Interviewer: What is the target?

Designer: It is elongation factor Tu from Gammaproteobacteria, possibly just one domain of it. The binder is a nanobody of 114 residues.

Interviewer: These are the sequences, numbered sequentially along each chain rather than by an antibody scheme.

Target: MSFTILAEVEVIKVEHKDCLARFASGARPTISYKGLEVSGSSFASCAINLGDVEEAFPGDKLEIEIGFLNPELHESLMYVGLEFGLYAGPWMIAKGTVSLLSNSI

Starting nanobody: QVQLVETGGGLVQPGGSLRLSCTASGFTSSNPTMTWYRQAPGKQRELVAVIFSEDGRTNYTDSVRGRFTISRDNTKNMVYLQMNSLKPEDTAVYYCNVLGSKSWGQGTQVTVSS

Where is the site?

Designer: It spans target strands carrying Ile5, Leu6, Glu63 to Glu65, Leu100 and Leu101, plus loops at the N-terminus, at Leu50 to Val53 and around Ser102. Hydrophobic and acidic side chains lie close together there. All the structures and binding changes here are computed, with nothing measured in a lab.

Interviewer: The first step changes the nanobody's Thr35 to Lys, in CDR1. What happens?

Designer: That is predicted to be advantageous. The threonine only grazes the target's Leu6, whereas lysine forms a salt bridge with the target's Glu63. A long, positive side chain seems to suit this acidic spot, even though the binder's Thr28 loses a side-chain hydrogen bond to the target's Asp52. Lys35 is carried forward.

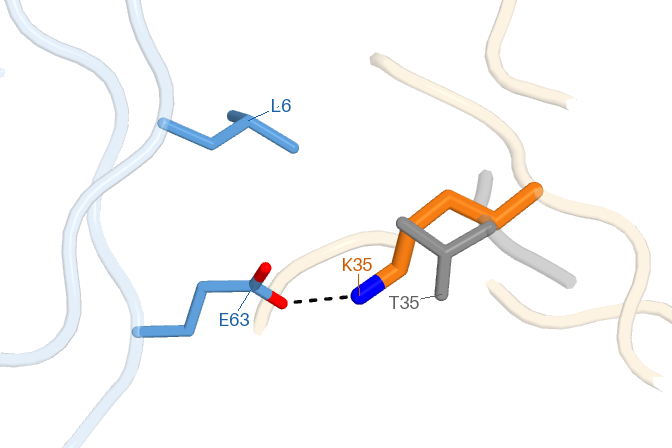
Thr35 to Lys is shown near Leu6 and Glu63, with the old side chain gray, the new one orange and target residues blue. Only one of the repeated predictions is pictured each time, with dashes for its possible hydrogen bonds; some don't hold up in repeat predictions, and the text doesn't count them.

Interviewer: What about Asp55 to Asn in CDR2, together with Ser101 to Asn in CDR3?

Designer: The pair is predicted to be strongly advantageous. Asn55 settles against the target's Met1, and the binder's Arg57 gains contacts with Met1 and Phe3, including a hydrogen bond to the Met1 backbone. Asn101, like the serine, hardly meets the target's Asp52. Shedding a negative charge may help against an acidic target, but neither replacement can be credited alone. Both join the best design so far.

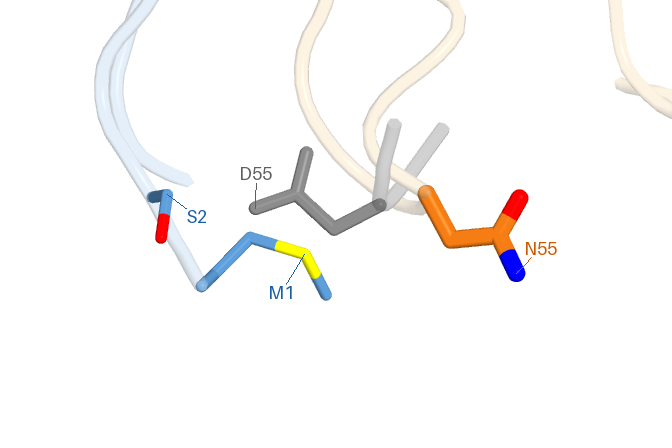
Asp55 to Asn is shown with the target's Met1 and Ser2.

Interviewer: And Gly100 to Pro, in CDR3?

Designer: It is predicted to be severely damaging. Glycine skims the target's Leu50, Asp52 and Val53, and proline rests against Val53, so the contacts alone don't explain the loss. Proline restricts the backbone and removes an amide hydrogen, which may disturb the loop beside the binder's Leu99. Glycine stays.

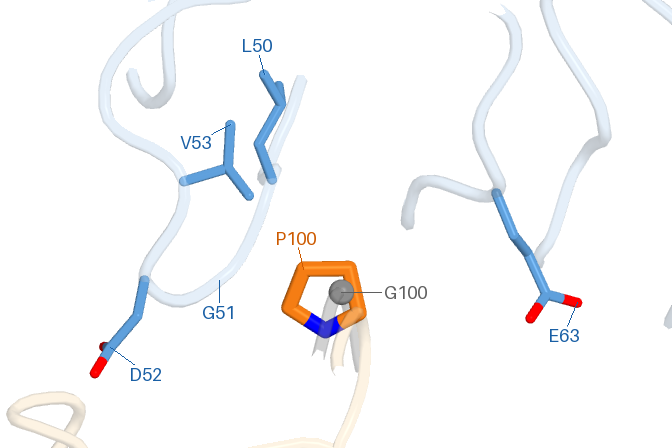
Gly100 to Pro is shown with the target's Leu50 to Val53 and Glu63.

Interviewer: Suppose CDR2 takes both Arg57 to Trp and Asn59 to Met?

Designer: The prediction is heavily damaging, with no reliable bound arrangement. Arg57 normally hydrogen bonds to the target backbone at Met1, Ser2 and Ser102 and pairs with Glu75. Asn59 hydrogen bonds to the target's Asn103 and Leu101 backbone. Two largely hydrophobic side chains probably cannot sustain that network, though their shares of the loss are unknown. Neither is kept.

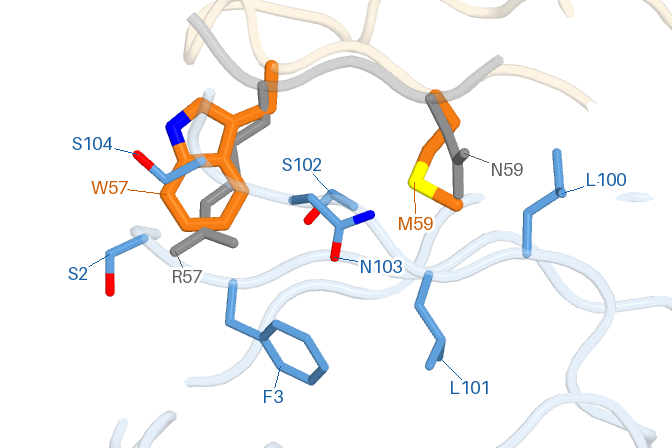
Arg57 to Trp and Asn59 to Met are shown with the target's Ser2, Phe3 and Leu100 to Ser104.

Interviewer: How does Glu54 to Ala fare, in the same loop?

Designer: It is predicted to be damaging, and Glu54 remains. Glutamate makes only a glancing contact with the target's Glu65, and alanine is similarly distant from Thr4 and Glu65. Nearby, the binder's Arg57 lets go of the target's Met1 and Phe3, while other residues gain contacts. The effect may be indirect, through how CDR2 sits.

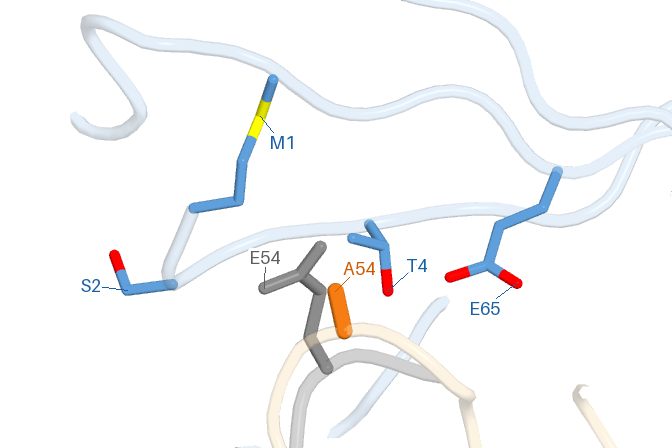
Glu54 to Ala is shown with the target's Met1, Ser2, Thr4 and Glu65.

Interviewer: What comes of Phe27 to Asp in CDR1, with Arg57 to Pro?

Designer: This combination is also predicted to be damaging. Position 27 stays at the fringe of the target's Asp52 either way. Proline at 57 touches just the target's Ser102, giving up arginine's hydrogen bonds and its salt bridge to Glu75. That is a plausible cause, but the added negative charge at 27 could contribute. Both are set aside.

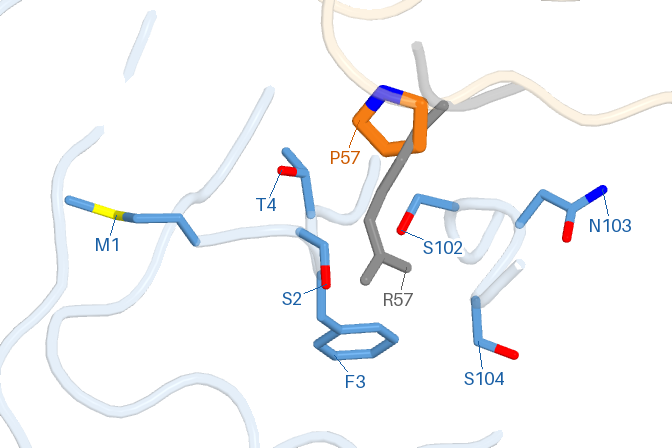
Arg57 to Pro is shown with the target's Met1 to Thr4 and Ser102 to Ser104.

Interviewer: And Lys102 to Ser, in CDR3?

Designer: It is predicted to be tolerated, with essentially no change. Neither side chain holds a steady contact with the target, which probably explains why the lost charge matters so little. With nothing gained, the best design so far keeps Lys102.

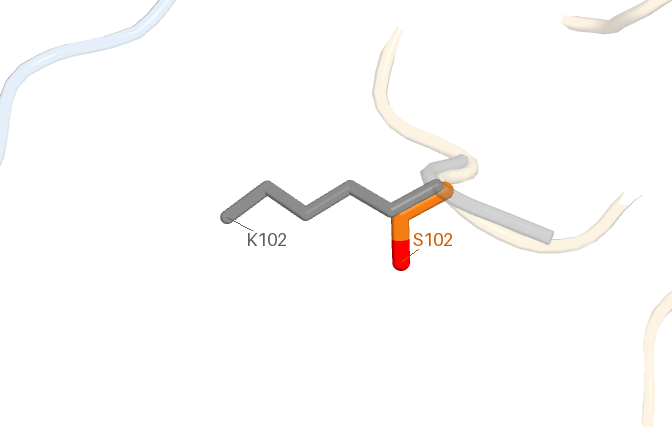
Lys102 to Ser is shown, with no target residue close enough to draw.

Interviewer: What if Lys35 to Thr is combined with Glu54 to Ser?

Designer: Together they are predicted to be very damaging. Ser54 makes new hydrogen bonds to the target's Thr4 and Glu65, but Thr35 gives up the salt bridge with Glu63, and the binder's Asn55 and Arg57 leave the target's Met1. Losing the bridge fits the first step, although Ser54 may share the blame. Extra hydrogen bonds do not guarantee a better design, and neither replacement is adopted.

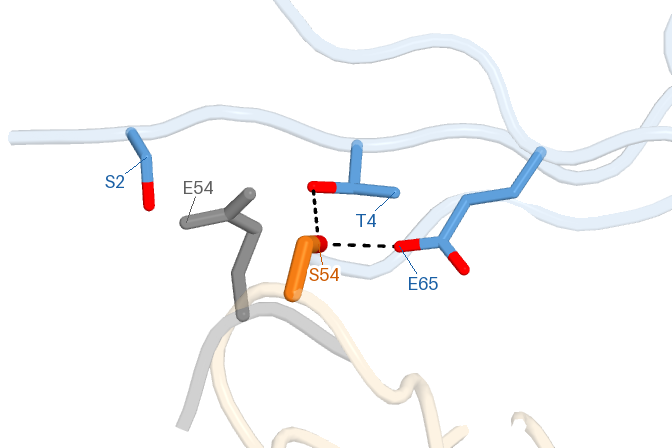
Glu54 to Ser is shown with the target's Ser2, Thr4 and Glu65.

Interviewer: How about Phe52 to Tyr with Asn55 to Met, both in CDR2?

Designer: A strongly damaging result is predicted. Phe52 lies across the target's Ile5, Leu6, Glu65, Leu100, Leu101 and Ser102. Tyrosine keeps much of that and hydrogen bonds to the Leu101 backbone, but loses the packing on Leu100 and Leu101. Met55 finds no stable partner, so the contact with the target's Met1 goes too. Either replacement could be responsible, and both are dropped.

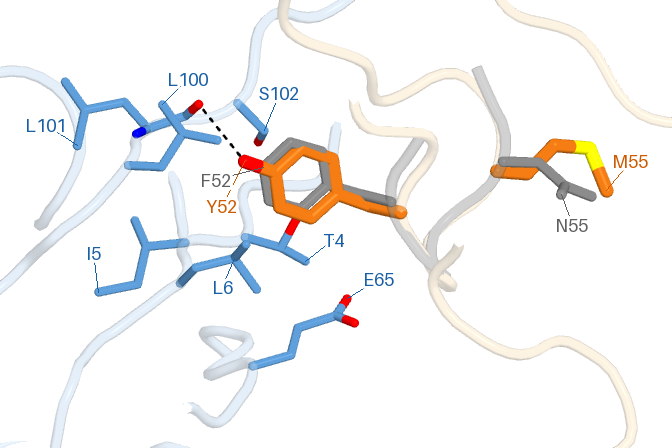
Phe52 to Tyr and Asn55 to Met are shown with the target's Thr4 to Leu6, Glu65 and Leu100 to Ser102.

Interviewer: What does Leu99 to Val do, in CDR3?

Designer: It is predicted to be highly damaging, and no dependable complex emerges. Leucine nestles against the target's Leu6, Gly51, Glu63 and Ile64, while its backbone hydrogen bonds to that of Asp52. Valine is hydrophobic too, but it is shorter and branches nearer the backbone, so it probably cannot fill the same space. Leu99 stays.

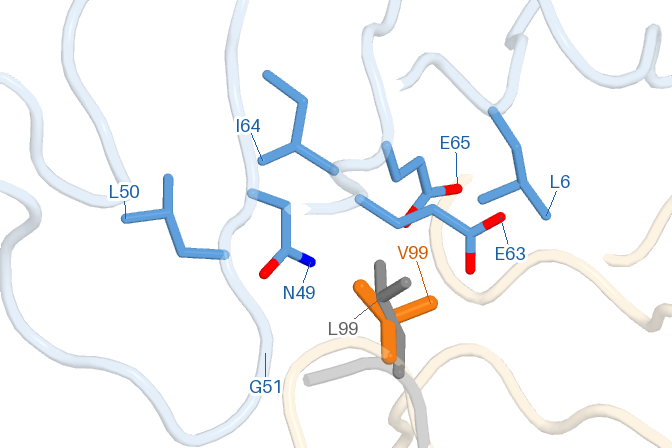
Leu99 to Val is shown with the target's Leu6, Asn49 to Gly51 and Glu63 to Glu65.

Interviewer: And Leu99 to Asn?

Designer: Again the prediction is severely damaging, with the binder's placement uncertain. Asparagine roughly resembles leucine in shape, but would put a polar amide against the target's Leu6 and Ile64. Taken with valine, this suggests that the spot needs both reach and hydrophobic character. Leucine is retained.

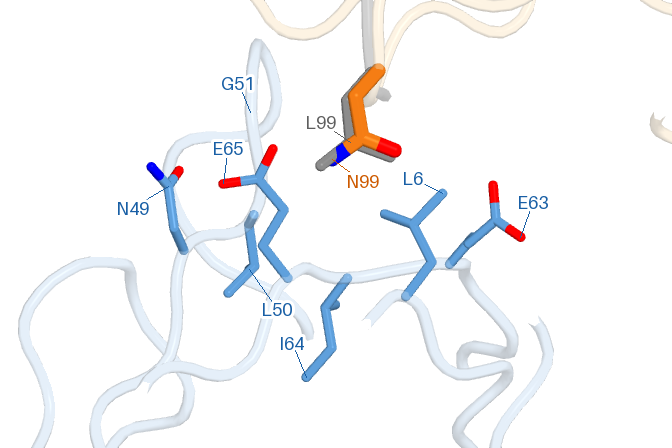
Leu99 to Asn is shown with the target's Leu6, Asn49 to Gly51 and Glu63 to Glu65.

Interviewer: What about Glu54 to Ser alongside Leu99 to Pro?

Designer: That pairing is predicted to be very damaging, and it yields no trustworthy structure. Proline lacks leucine's reach and cannot donate a backbone hydrogen bond, so it could upset both the packing and the pairing with the target's Asp52. This fits the other replacements at 99, though Ser54 is not tested alone. Neither goes forward.

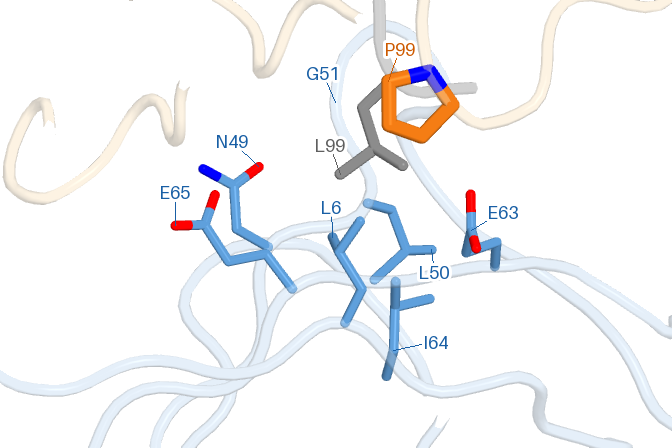
Leu99 to Pro is shown with the target's Leu6, Asn49 to Gly51 and Glu63 to Glu65.

Interviewer: How does Phe52 to Leu do on its own?

Designer: It is predicted to be strongly damaging, leaving no convincing binding mode. The phenyl ring bridges the target's Ile5 and Leu6 on one side and Leu100 and Leu101 on the other. Leucine keeps the hydrophobic character, but presumably lacks the broad, flat surface to span them. Phe52 remains.

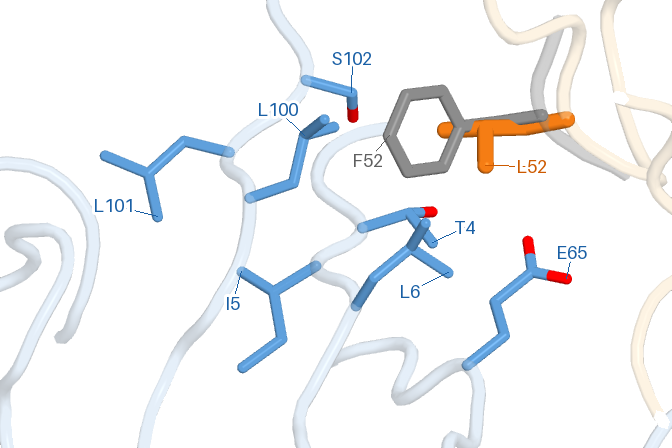
Phe52 to Leu is shown with the target's Thr4 to Leu6, Glu65 and Leu100 to Ser102.

Interviewer: And Val98 to Ser, in CDR3?

Designer: The replacement is predicted to be damaging, so valine stays. Valine only brushes the target's Asp52, and serine makes no lasting contact. Farther off, the binder's Arg57 loses its packing on the target's Met1 and its hydrogen bond to Ser102. The local contacts explain little, though valine may help support the loop that presents Leu99.

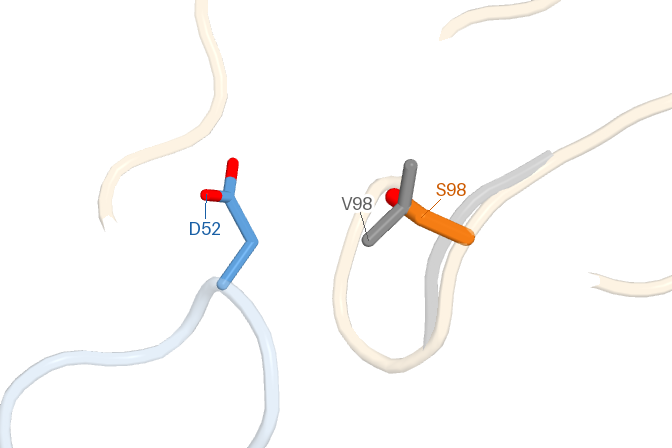
Val98 to Ser is shown with the target's Asp52.

Interviewer: What happens with Asn55 to Val plus Leu99 to His?

Designer: They are predicted to be heavily damaging, with no credible docked structure. Histidine would bring a polar ring where leucine meets the target's Leu6 and Ile64, and valine replaces the asparagine resting on Met1. The earlier steps make position 99 the likelier cause, without proving it. The best design so far is unchanged.

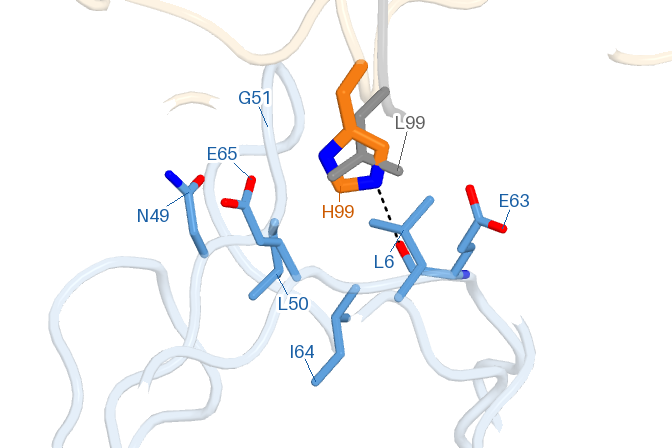
Leu99 to His is shown with the target's Leu6, Asn49 to Gly51 and Glu63 to Glu65.

Interviewer: And Phe52 to Thr with Gly56 to Phe, in CDR2?

Designer: Here the prediction is severely damaging, and the complex cannot be placed with confidence. Threonine is probably too small and polar to cover the ring's hydrophobic patch. Gly56 sits at the edge of the target's Met1 and Ile105, where a bulky ring might crowd the interface or strain the loop. The effects cannot be separated, and neither replacement is kept.

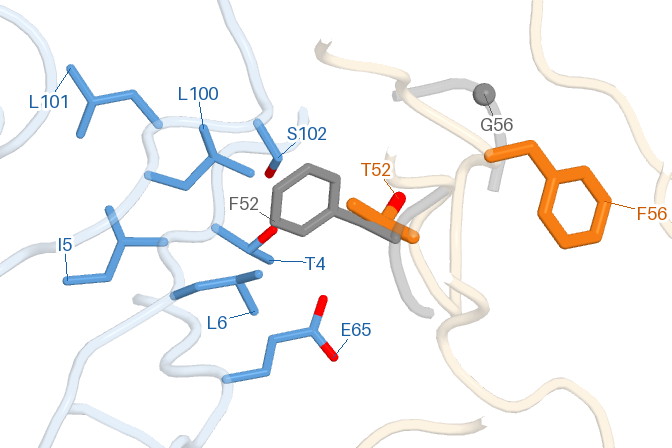
Phe52 to Thr and Gly56 to Phe are shown with the target's Thr4 to Leu6, Glu65 and Leu100 to Ser102.

Interviewer: What about Lys35 to Asn?

Designer: That is predicted to be highly damaging, with no reliable model of the complex. Asparagine is short and neutral, like the original threonine, and cannot form the salt bridge to the target's Glu63. As a single replacement, it strengthens the case that length and positive charge matter here. Lys35 stays.

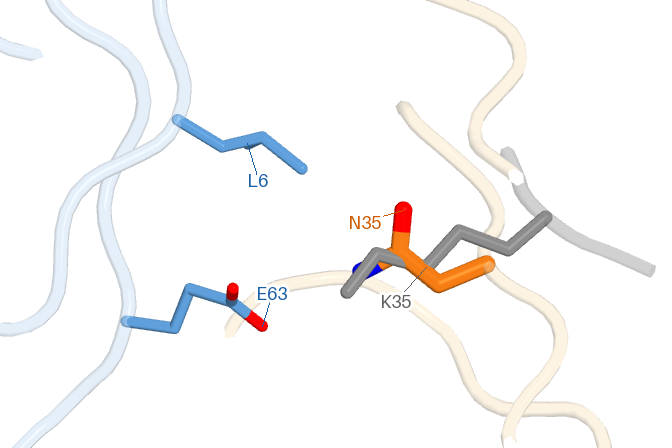
Lys35 to Asn is shown with the target's Leu6 and Glu63.

Interviewer: And Thr33 to Val, in CDR1?

Designer: It is predicted to be advantageous, and it is carried forward. Threonine hydrogen bonds to the target's Glu65, while the similarly sized valine packs against it. The binder's Ser53 still hydrogen bonds to Glu65, so the threonine hydroxyl may be dispensable. The binder's Leu99 also gains contact with the target's Leu50, although Asn55 leaves Met1.

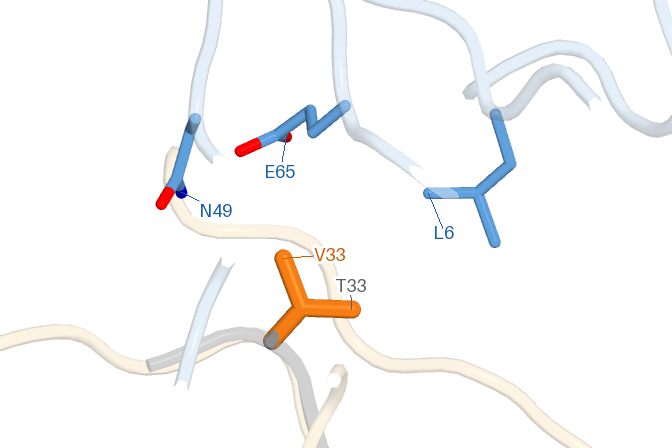
Thr33 to Val is shown with the target's Leu6, Asn49 and Glu65.

Interviewer: Which design is best overall?

Designer: The one combining Thr33 to Val, Thr35 to Lys, Asp55 to Asn and Ser101 to Asn. It is predicted to be far better than the start, and its interface is modelled with confidence.

Final nanobody: QVQLVETGGGLVQPGGSLRLSCTASGFTSSNPVMKWYRQAPGKQRELVAVIFSENGRTNYTDSVRGRFTISRDNTKNMVYLQMNSLKPEDTAVYYCNVLGNKSWGQGTQVTVSS

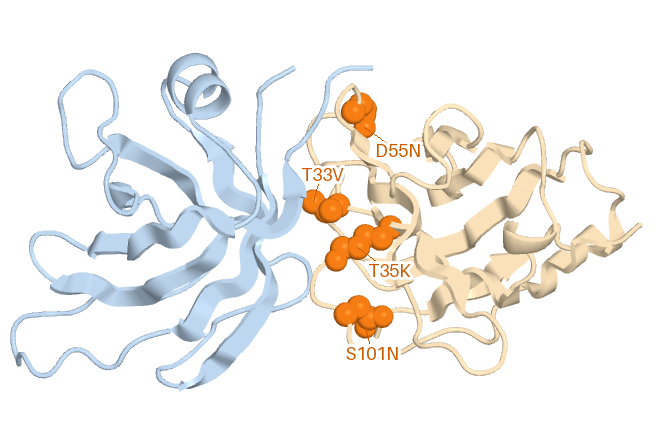
The whole final complex is shown with the target pale blue, the binder pale orange and side chains that differ from the start as orange spheres.

Interviewer: So what does this target want from a binder?

Designer: The predictions favor two hydrophobic anchors: phenylalanine at binder position 52, spanning the target's Ile5, Leu6, Leu100 and Leu101, and leucine at 99, against Leu50, Gly51 and Ile64 with its backbone paired to Asp52. They favor lysine at 35 for the target's Glu63, and valine at 33 against Glu65, which the binder's Ser53 hydrogen bonds. Arg57 and Asn59 appear to provide a polar network to the target's Glu75 and its backbone at Leu101 and Ser102, while asparagines at 55 and 101 are favored as a pair. That evidence is less direct, because those positions change only in combination.

The predictions argue against shrinking either anchor, making position 99 polar, putting a short neutral residue at 35 or placing proline at 100. Even lightly touching residues deserve care, since alanine at 54 and serine at 98 are both predicted to weaken binding.